Q: What is the target, and where does the binder sit?

A: It is a STAS domain-containing protein from Gammaproteobacteria. A nanobody covers a site made of strands and neighbouring loops and helices. All structures and binding outcomes here are computed, not measured.

Q: Here are the sequences, numbered sequentially along each chain rather than by an antibody scheme.

Target: MDMIMANKTTLNLGSALDIVHVGDLKPRLTTALEKKPHVVLIADKIERADTAGVQLIYSFMQYAKEKDIAVTWQKPSDKLLETVSKLGMSEALGFV

Starting nanobody: EVQLVESGGGLVQAGGSLRLSCVASGIDIRFNAMAWYRQPPGNERDWVATITALSTLYADSVKGRFTVSRDNAKNTLYLQMNSLEPEDTATYYCWDVNDDIWGQGTLVTVSS

The predicted pose of the binder on its target:
Amino acid sequence: MDMIMANKTTLNLGSALDIVHVGDLKPRLTTALEKKPHVVLIADKIERADTAGVQLIYSFMQYAKEKDIAVTWQKPSDKLLETVSKLGMSEALGFV
Amino acid sequence: EVQLVESGGGLVQAGGSLRLSCVASGIDIRFNAMAWYRQPPGNERDWVATITALSTLYADSVKGRFTVSRDNAKNTLYLQMNSLEPEDTATYYCWDVNDDIWGQGTLVTVSS
Repeated sequence: MDMIMANKTTLNLGSALDIVHVGDLKPRLTTALEKKPHVVLIADKIERADTAGVQLIYSFMQYAKEKDIAVTWQKPSDKLLETVSKLGMSEALGFV
Repeated sequence: EVQLVESGGGLVQAGGSLRLSCVASGIDIRFNAMAWYRQPPGNERDWVATITALSTLYADSVKGRFTVSRDNAKNTLYLQMNSLEPEDTATYYCWDVNDDIWGQGTLVTVSS
């Protein structure tokens, strides 16, 4: 029980990872870095993504690495994977 | 059905090396953060190392001595431990961070 609660933060990305939503997402990402050595991004319901949203996540991953915090994905949606591939960023986000 | 099974622990002299394995069954770990933790006798579990698709991260106490890796084709996580010290004595656990699944642990004893 205690080990399940101790060592990660989950952050649900909702349905859209795009320019409209990056302003609200950025402080949530920053707060996640202050608590646990692991951050899991839940992306199972993402229906839309654009370059701004994808670049925000990439920047977050680079910043988390500087803080010795691992960032990874839980159940990225097929739509997210497809959109990231069309943007040429699959490797940059760890989908390859 | 879903499980992580560690192996490779044992007794080793200070300065020696061991390689631990963690075999995952019933889950796809390709996109997951996978971590090693250790629990010294009478103490709490401490983070050792983490691997993701893009990065590896290490606790300061093991940097330069331990290497985490994985073989996605074998669904297996590894921890190569070199230059072992008595303070490395612990039960070592692998953890699938995304699915919140722990292995049963493998005991490493480092004698002086």

Beginning with this nanobody as the working design, would T50E/L54F/N98E be expected to raise or lower binding?

A: Lower it sharply, most likely. In CDR2, T50 hydrogen-bonds to target H38 and L54 lies against target L93 and G94, while N98 in CDR3 bonds to the target's W73 backbone. The mutant has no reliable pose, and no single swap can be blamed.

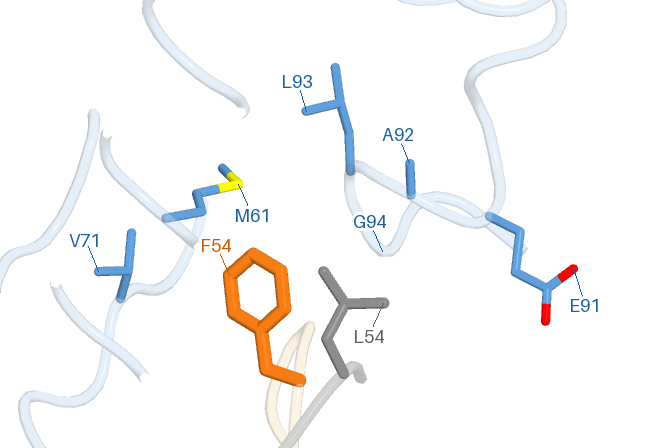
L54F near target M61, L93 and G94, with the old side chain gray, the new one orange and target residues blue. The close-ups each come from a single predicted structure, whose polar contacts are dashed; the description keeps to bonds found in a majority of the models.

Q: Is N32Y/A33L/A35L/T50L bad news for predicted binding?

A: Yes, predicted binding suffers badly. In CDR1, A33 rests on target T72, while N32 and A35 graze target T72 and H38. The larger side chains may crowd these strands, and leucine cannot make T50's hydrogen bond.

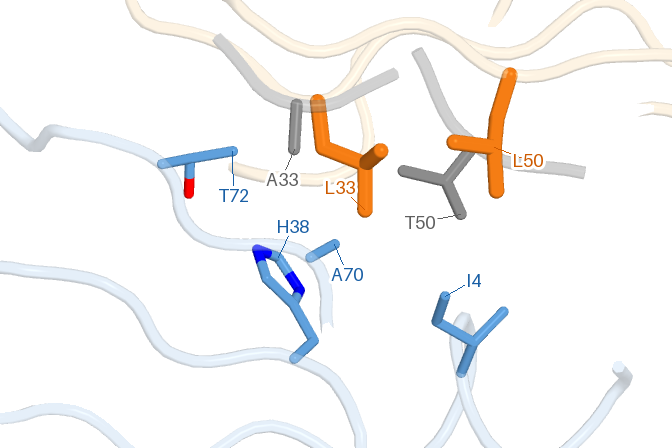
T50L and A33L beside target H38, A70 and T72.

Q: Does F31W/N32Q/L54I/S55P gain or lose modelled affinity?

A: It loses a great deal of predicted affinity. F31 contacts target F95 and bonds through its backbone to target T72; S55 brushes target K65. A bigger ring or a proline could distort these loops, but no dependable pose emerges to show it.

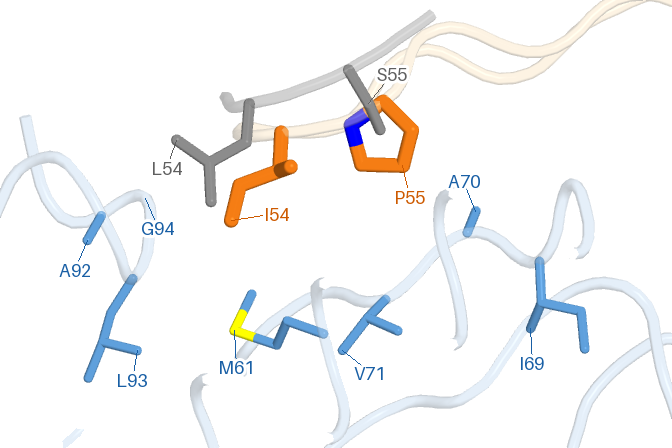
L54I and S55P near target M61, I69, L93 and G94.

Q: Is F31Q/T50L/L54K/V97I expected to keep, gain or lose binding?

A: It is likely to lose heavily. Polar side chains replace the hydrophobic ones facing target F95 and L93, and T50's hydroxyl goes. V97, lying against target K8 and H38 in CDR3, also grows. Any of these could matter.

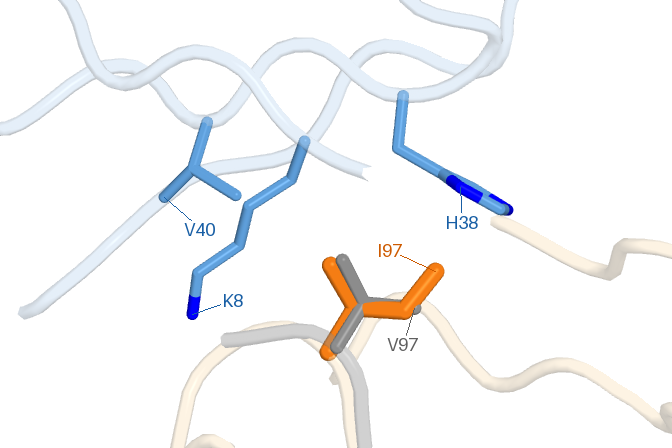
V97I overlaid on the earlier design's pose, with target K8, H38 and V40.

Q: Is L57A predicted to raise or lower binding?

A: Lower it greatly, by prediction. L57 in CDR2 covers target D68, I69 and A70. Alanine is probably too short to bury that stretch.

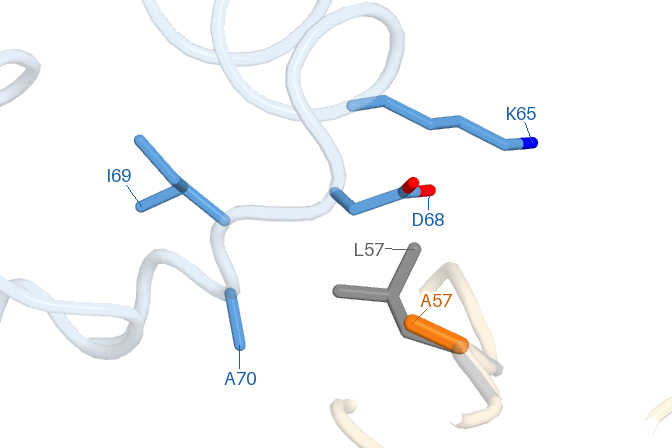
L57A overlaid on the earlier design's pose, with target K65, D68, I69 and A70.

Q: Does V97T spell trouble?

A: Yes, modelled binding drops steeply. Threonine has nearly valine's shape and could still make the backbone hydrogen bond to target K8. The likelier problem is a hydroxyl where a methyl meets the target around K8 and H38.

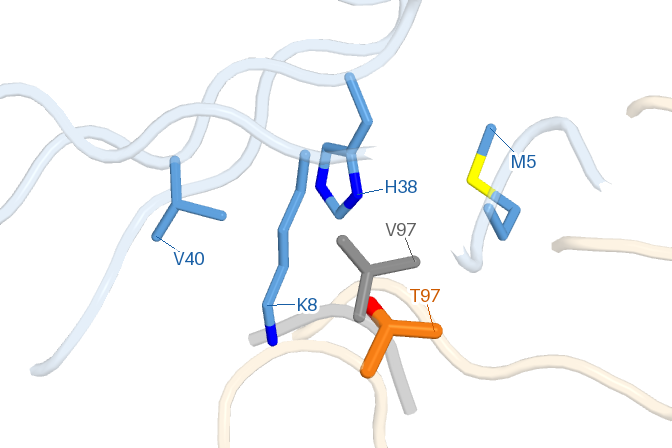
V97T beside target K8, H38 and V40.

Q: Is computed affinity gained or lost with T52L/L57E/N98D/D100Q?

A: Much is lost in the prediction. T52 in CDR2 skims target A70 and V71, and D100 in CDR3 leans on target K8. The swaps remove an acid near that lysine and add one near target D68, both plausibly unfavorable. Aspartate at 98 also lacks asparagine's hydrogen-bond donor.

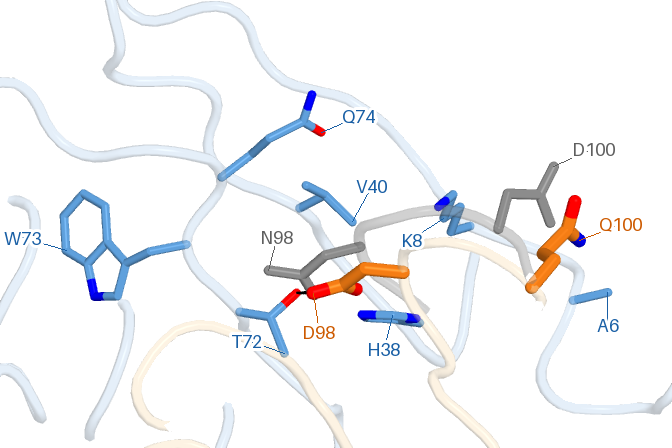
N98D and D100Q near target K8, T72 and W73.

Q: Is A35L alone predicted to keep, gain or lose binding?

A: It likely loses a lot. A35 only just reaches target H38, but light contact need not mean spare room. Leucine may crowd the histidine or the nanobody's own neighbouring residues.

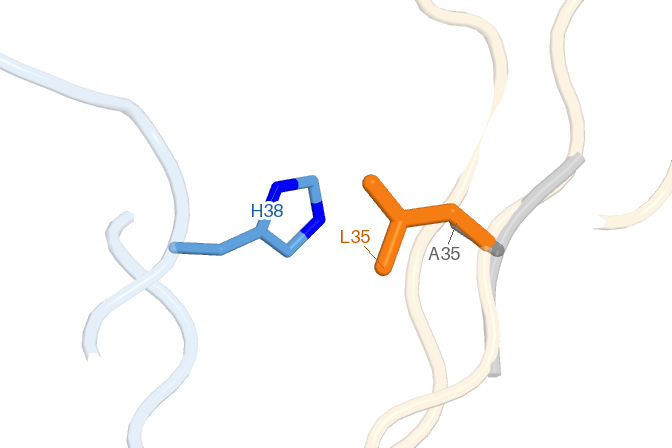
A35L overlaid on the earlier design's pose, with target H38.

Q: Which way would N32F/L54Y/L57H/D100V be expected to move binding?

A: Far down, most likely. Rings replace the side chains facing target T72, L93 and the D68 to A70 stretch, and the acid beside target K8 disappears. Without a credible pose, their effects cannot be separated.

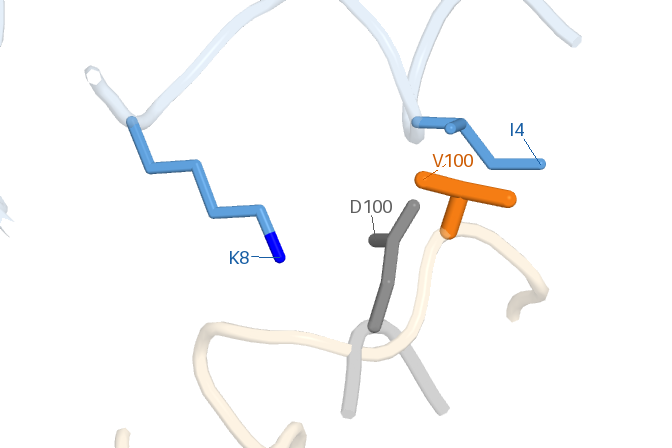
D100V overlaid on the earlier design's pose, with target I4 and K8.

Q: Is T52I/V97P bad news?

A: Yes, computed binding falls a long way. Proline has no backbone NH and restricts the loop, which could disrupt V97's hydrogen bond to target K8. Isoleucine also adds bulk near target A70 and V71.

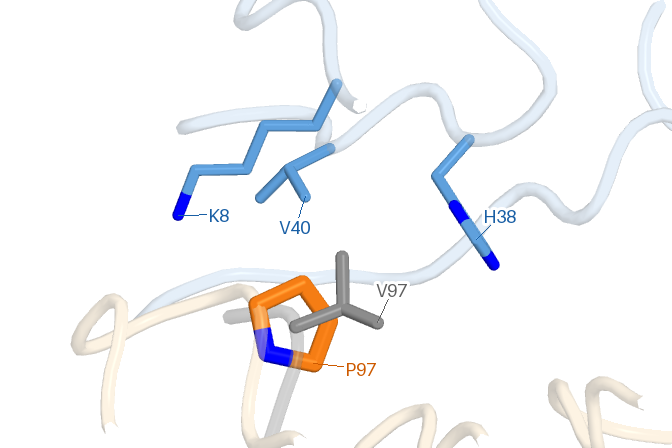
V97P overlaid on the earlier design's pose, with target K8, H38 and V40.

Q: Does T52R gain or lose modelled affinity?

A: It is predicted to lose substantially. Threonine makes only glancing contact with target A70 and V71, and a long, charged arginine probably cannot fit against that nonpolar stretch.

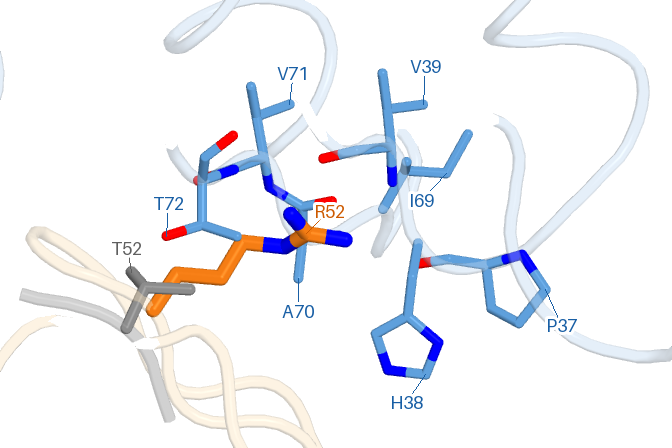
T52R overlaid on the earlier design's pose, with target H38, A70, V71 and T72.

Q: Is L54A expected to keep, gain or lose binding?

A: It is expected to gain, by a large margin, so it becomes the working design. Leucine lies against target L93 and G94, whereas alanine merely brushes G94. Less contact does not explain the gain, though a smaller residue may let this version of CDR2 settle more easily.

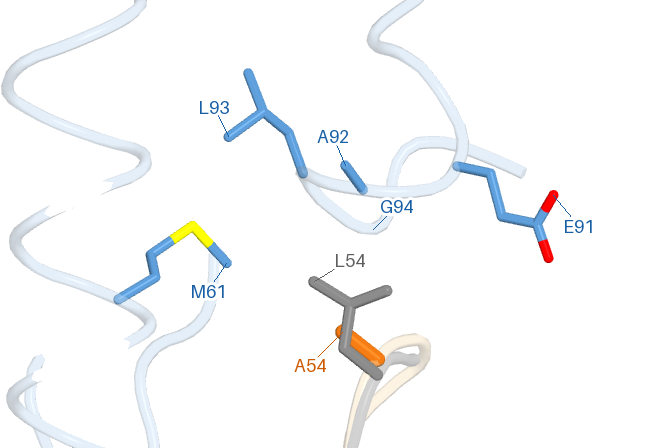
L54A near target A92, L93 and G94.

Q: On that background, would T52I/N98Y be expected to raise or lower binding?

A: Lower it severely, most likely. N98 now hydrogen-bonds to both target T72 and the W73 backbone, which a bulky tyrosine is unlikely to reproduce. T52I, near target A70, may share the blame.

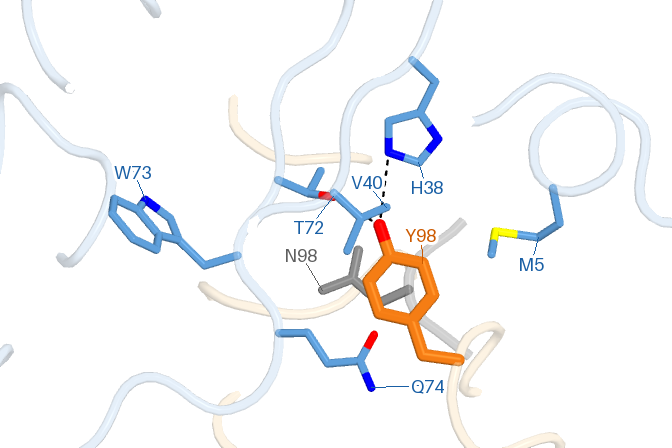
N98Y beside target T72, W73 and Q74.

Q: Is S55T/L57V/N98Q bad news?

A: No, good news: predicted binding rises, and all three swaps carry forward. Q98 keeps the hydrogen bonds to target T72 and W73, and T55 stays against target K65. V57 lets go of K65 but still covers target D68 to A70. Elsewhere, framework W47 gains contact with target P37 and H38, while the nanobody's A33 loses a backbone bond to T72. These similar side chains may allow a better seating, but none earns individual credit.

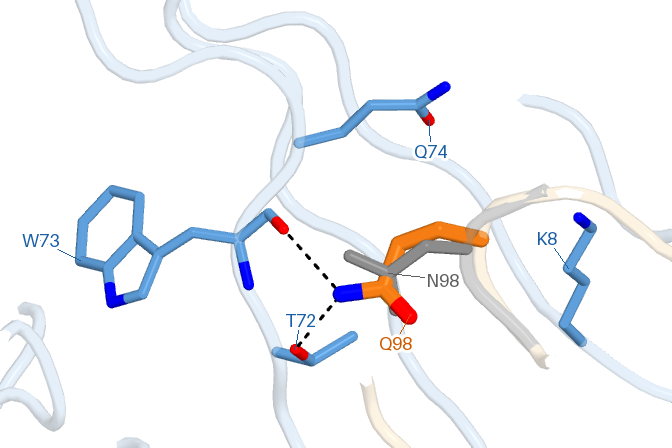
N98Q beside target T72, W73 and Q74.

Q: Does M34L/T56K gain or lose computed affinity?

A: It gains in the prediction, and both swaps join the working design. Neither position, in CDR1 and CDR2 respectively, touches the target steadily before or after. Contacts offer no explanation; an effect on loop shape is possible.

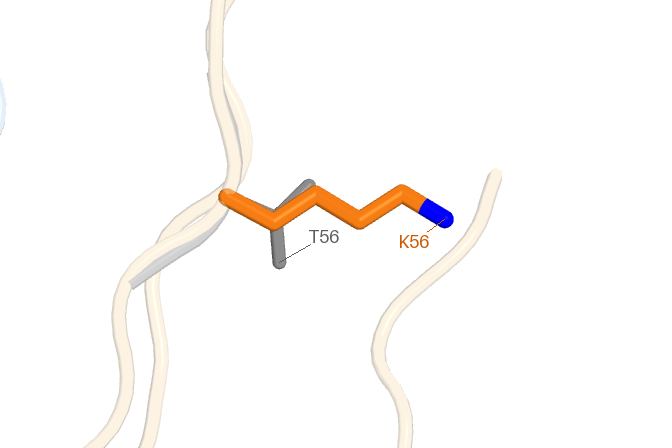
T56K, with no target residue close enough to be drawn.

Q: Is A33H/T50W/T55Q/Y58H expected to keep, gain or lose binding?

A: It is likely to lose much of it. Rings replace small A33 and T50, probably crowding target T72, H38 and A70 and costing the threonine's hydrogen bond. T55 and Y58 have only faint contact here, with target K65 and D68 respectively.

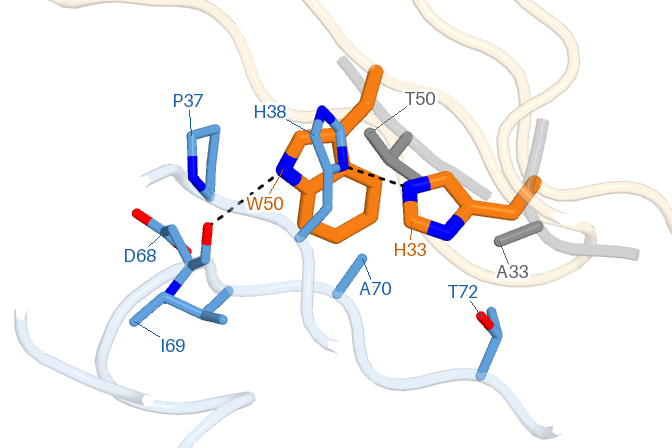
T50W and A33H near target H38, A70 and T72.

Q: Is D28E/F31L/A53V/A54L predicted to raise or lower binding?

A: Raise it, most likely, and this mutant becomes the working design. The restored L54 lies against target A92, L93 and G94, where alanine had only fleeting contacts. V53 stays on target G94, and the nanobody's T52 settles onto target A70. L31 touches target F95 more lightly than phenylalanine does, and position 28 stays clear of the target. Since removing L54 helps earlier, its value may depend on its neighbours, though the other swaps could account for this gain.

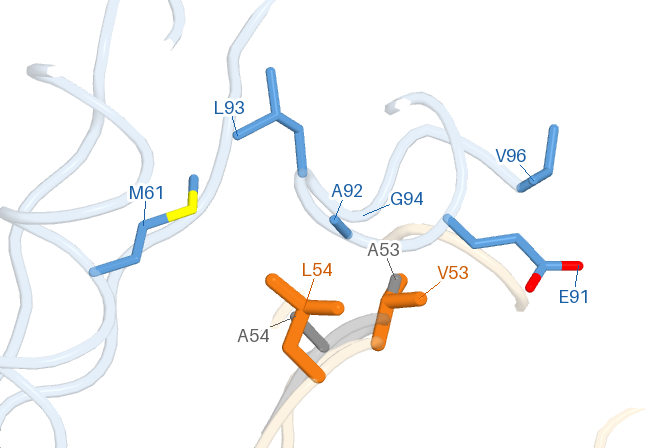
A54L and A53V near target A92, L93 and G94.

Q: Does T50G/T55Q/V57K/Q98H spell trouble?

A: Yes, expected binding suffers greatly. Glycine cannot make T50's bond to target H38, and histidine may miss Q98's bonds to target T72 and W73. Long polar side chains also replace the compact ones against target K65, D68 and A70. The pose becomes uncertain, leaving the cause unresolved.

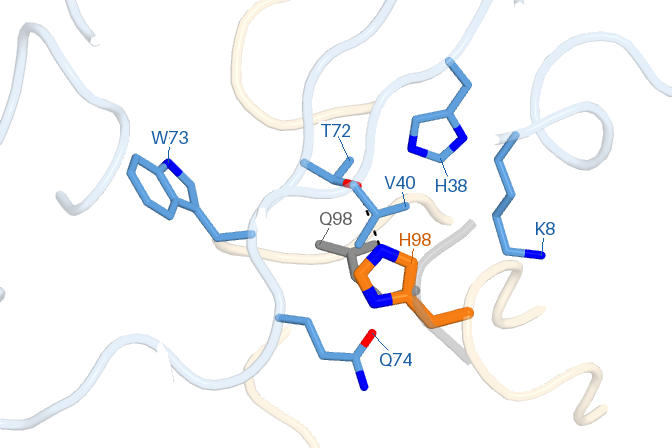
Q98H beside target T72, W73 and Q74.

Q: Does V97H gain or lose predicted affinity?

A: It loses a large amount of modelled affinity. V97 sits against target H38 and bonds through its backbone to target K8. A polar ring probably fits poorly there, consistent with the threonine result.

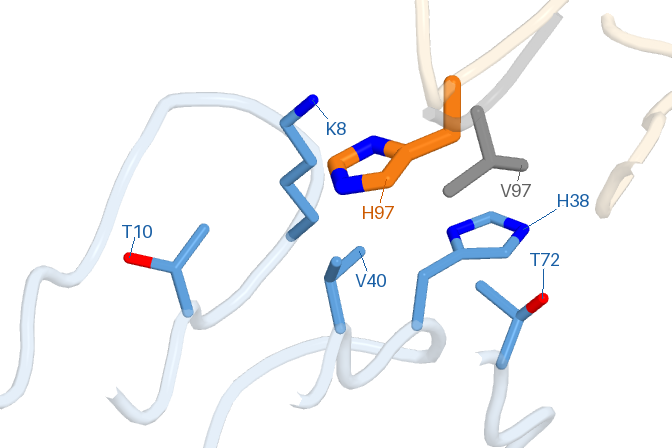
V97H overlaid on the earlier design's pose, with target K8, H38 and V40.

Q: Which design is best overall?

A: The one carrying D28E/F31L/M34L/A53V/S55T/T56K/L57V/N98Q, with leucine back at 54. It is predicted to bind far better than the start, with a confidently modelled interface.

Final nanobody: EVQLVESGGGLVQAGGSLRLSCVASGIEIRLNALAWYRQPPGNERDWVATITVLTKVYADSVKGRFTVSRDNAKNTLYLQMNSLEPEDTATYYCWDVQDDIWGQGTLVTVSS

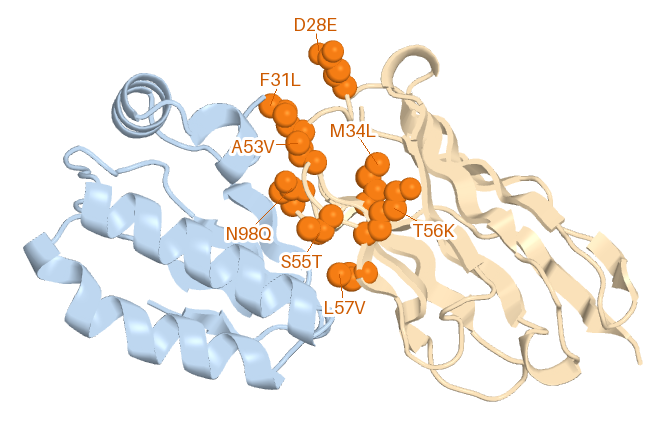
The final complex, with the target pale blue, the binder pale orange and side chains that differ from the start as orange spheres.

Q: What does this target want from a binder?

A: The predictions favor a close fit around target N7, K8 and H38, supplied by the nanobody's Y37, W47, T50, W95 and V97. Position 97 appears to need a compact nonpolar side chain and its backbone bond to K8. Threonine at 50 hydrogen-bonds to H38, although it is never swapped alone. Along target T72 and W73, the favored designs have alanine at 33 and an amide at 98, either asparagine or glutamine.

In CDR2, they favor valine or leucine at 57 against target D68 and A70, threonine at 52, and serine or threonine at 55 beside target K65. Aliphatic residues at 53 and 54 face the target around G94, with the better size at 54 apparently depending on context. Framework K63 forms a salt bridge with target D68, although the nanobody's D60 puts a like charge nearby.

The clearest swaps to avoid, each predicted to be very costly alone, are A35L, T52R, L57A, V97T and V97H. Mutants that add aromatic rings at the interface also fare poorly, though always with several swaps at once. Overall, the predictions favor modest changes in shape that preserve the hydrogen bonds to target K8, H38, T72 and W73.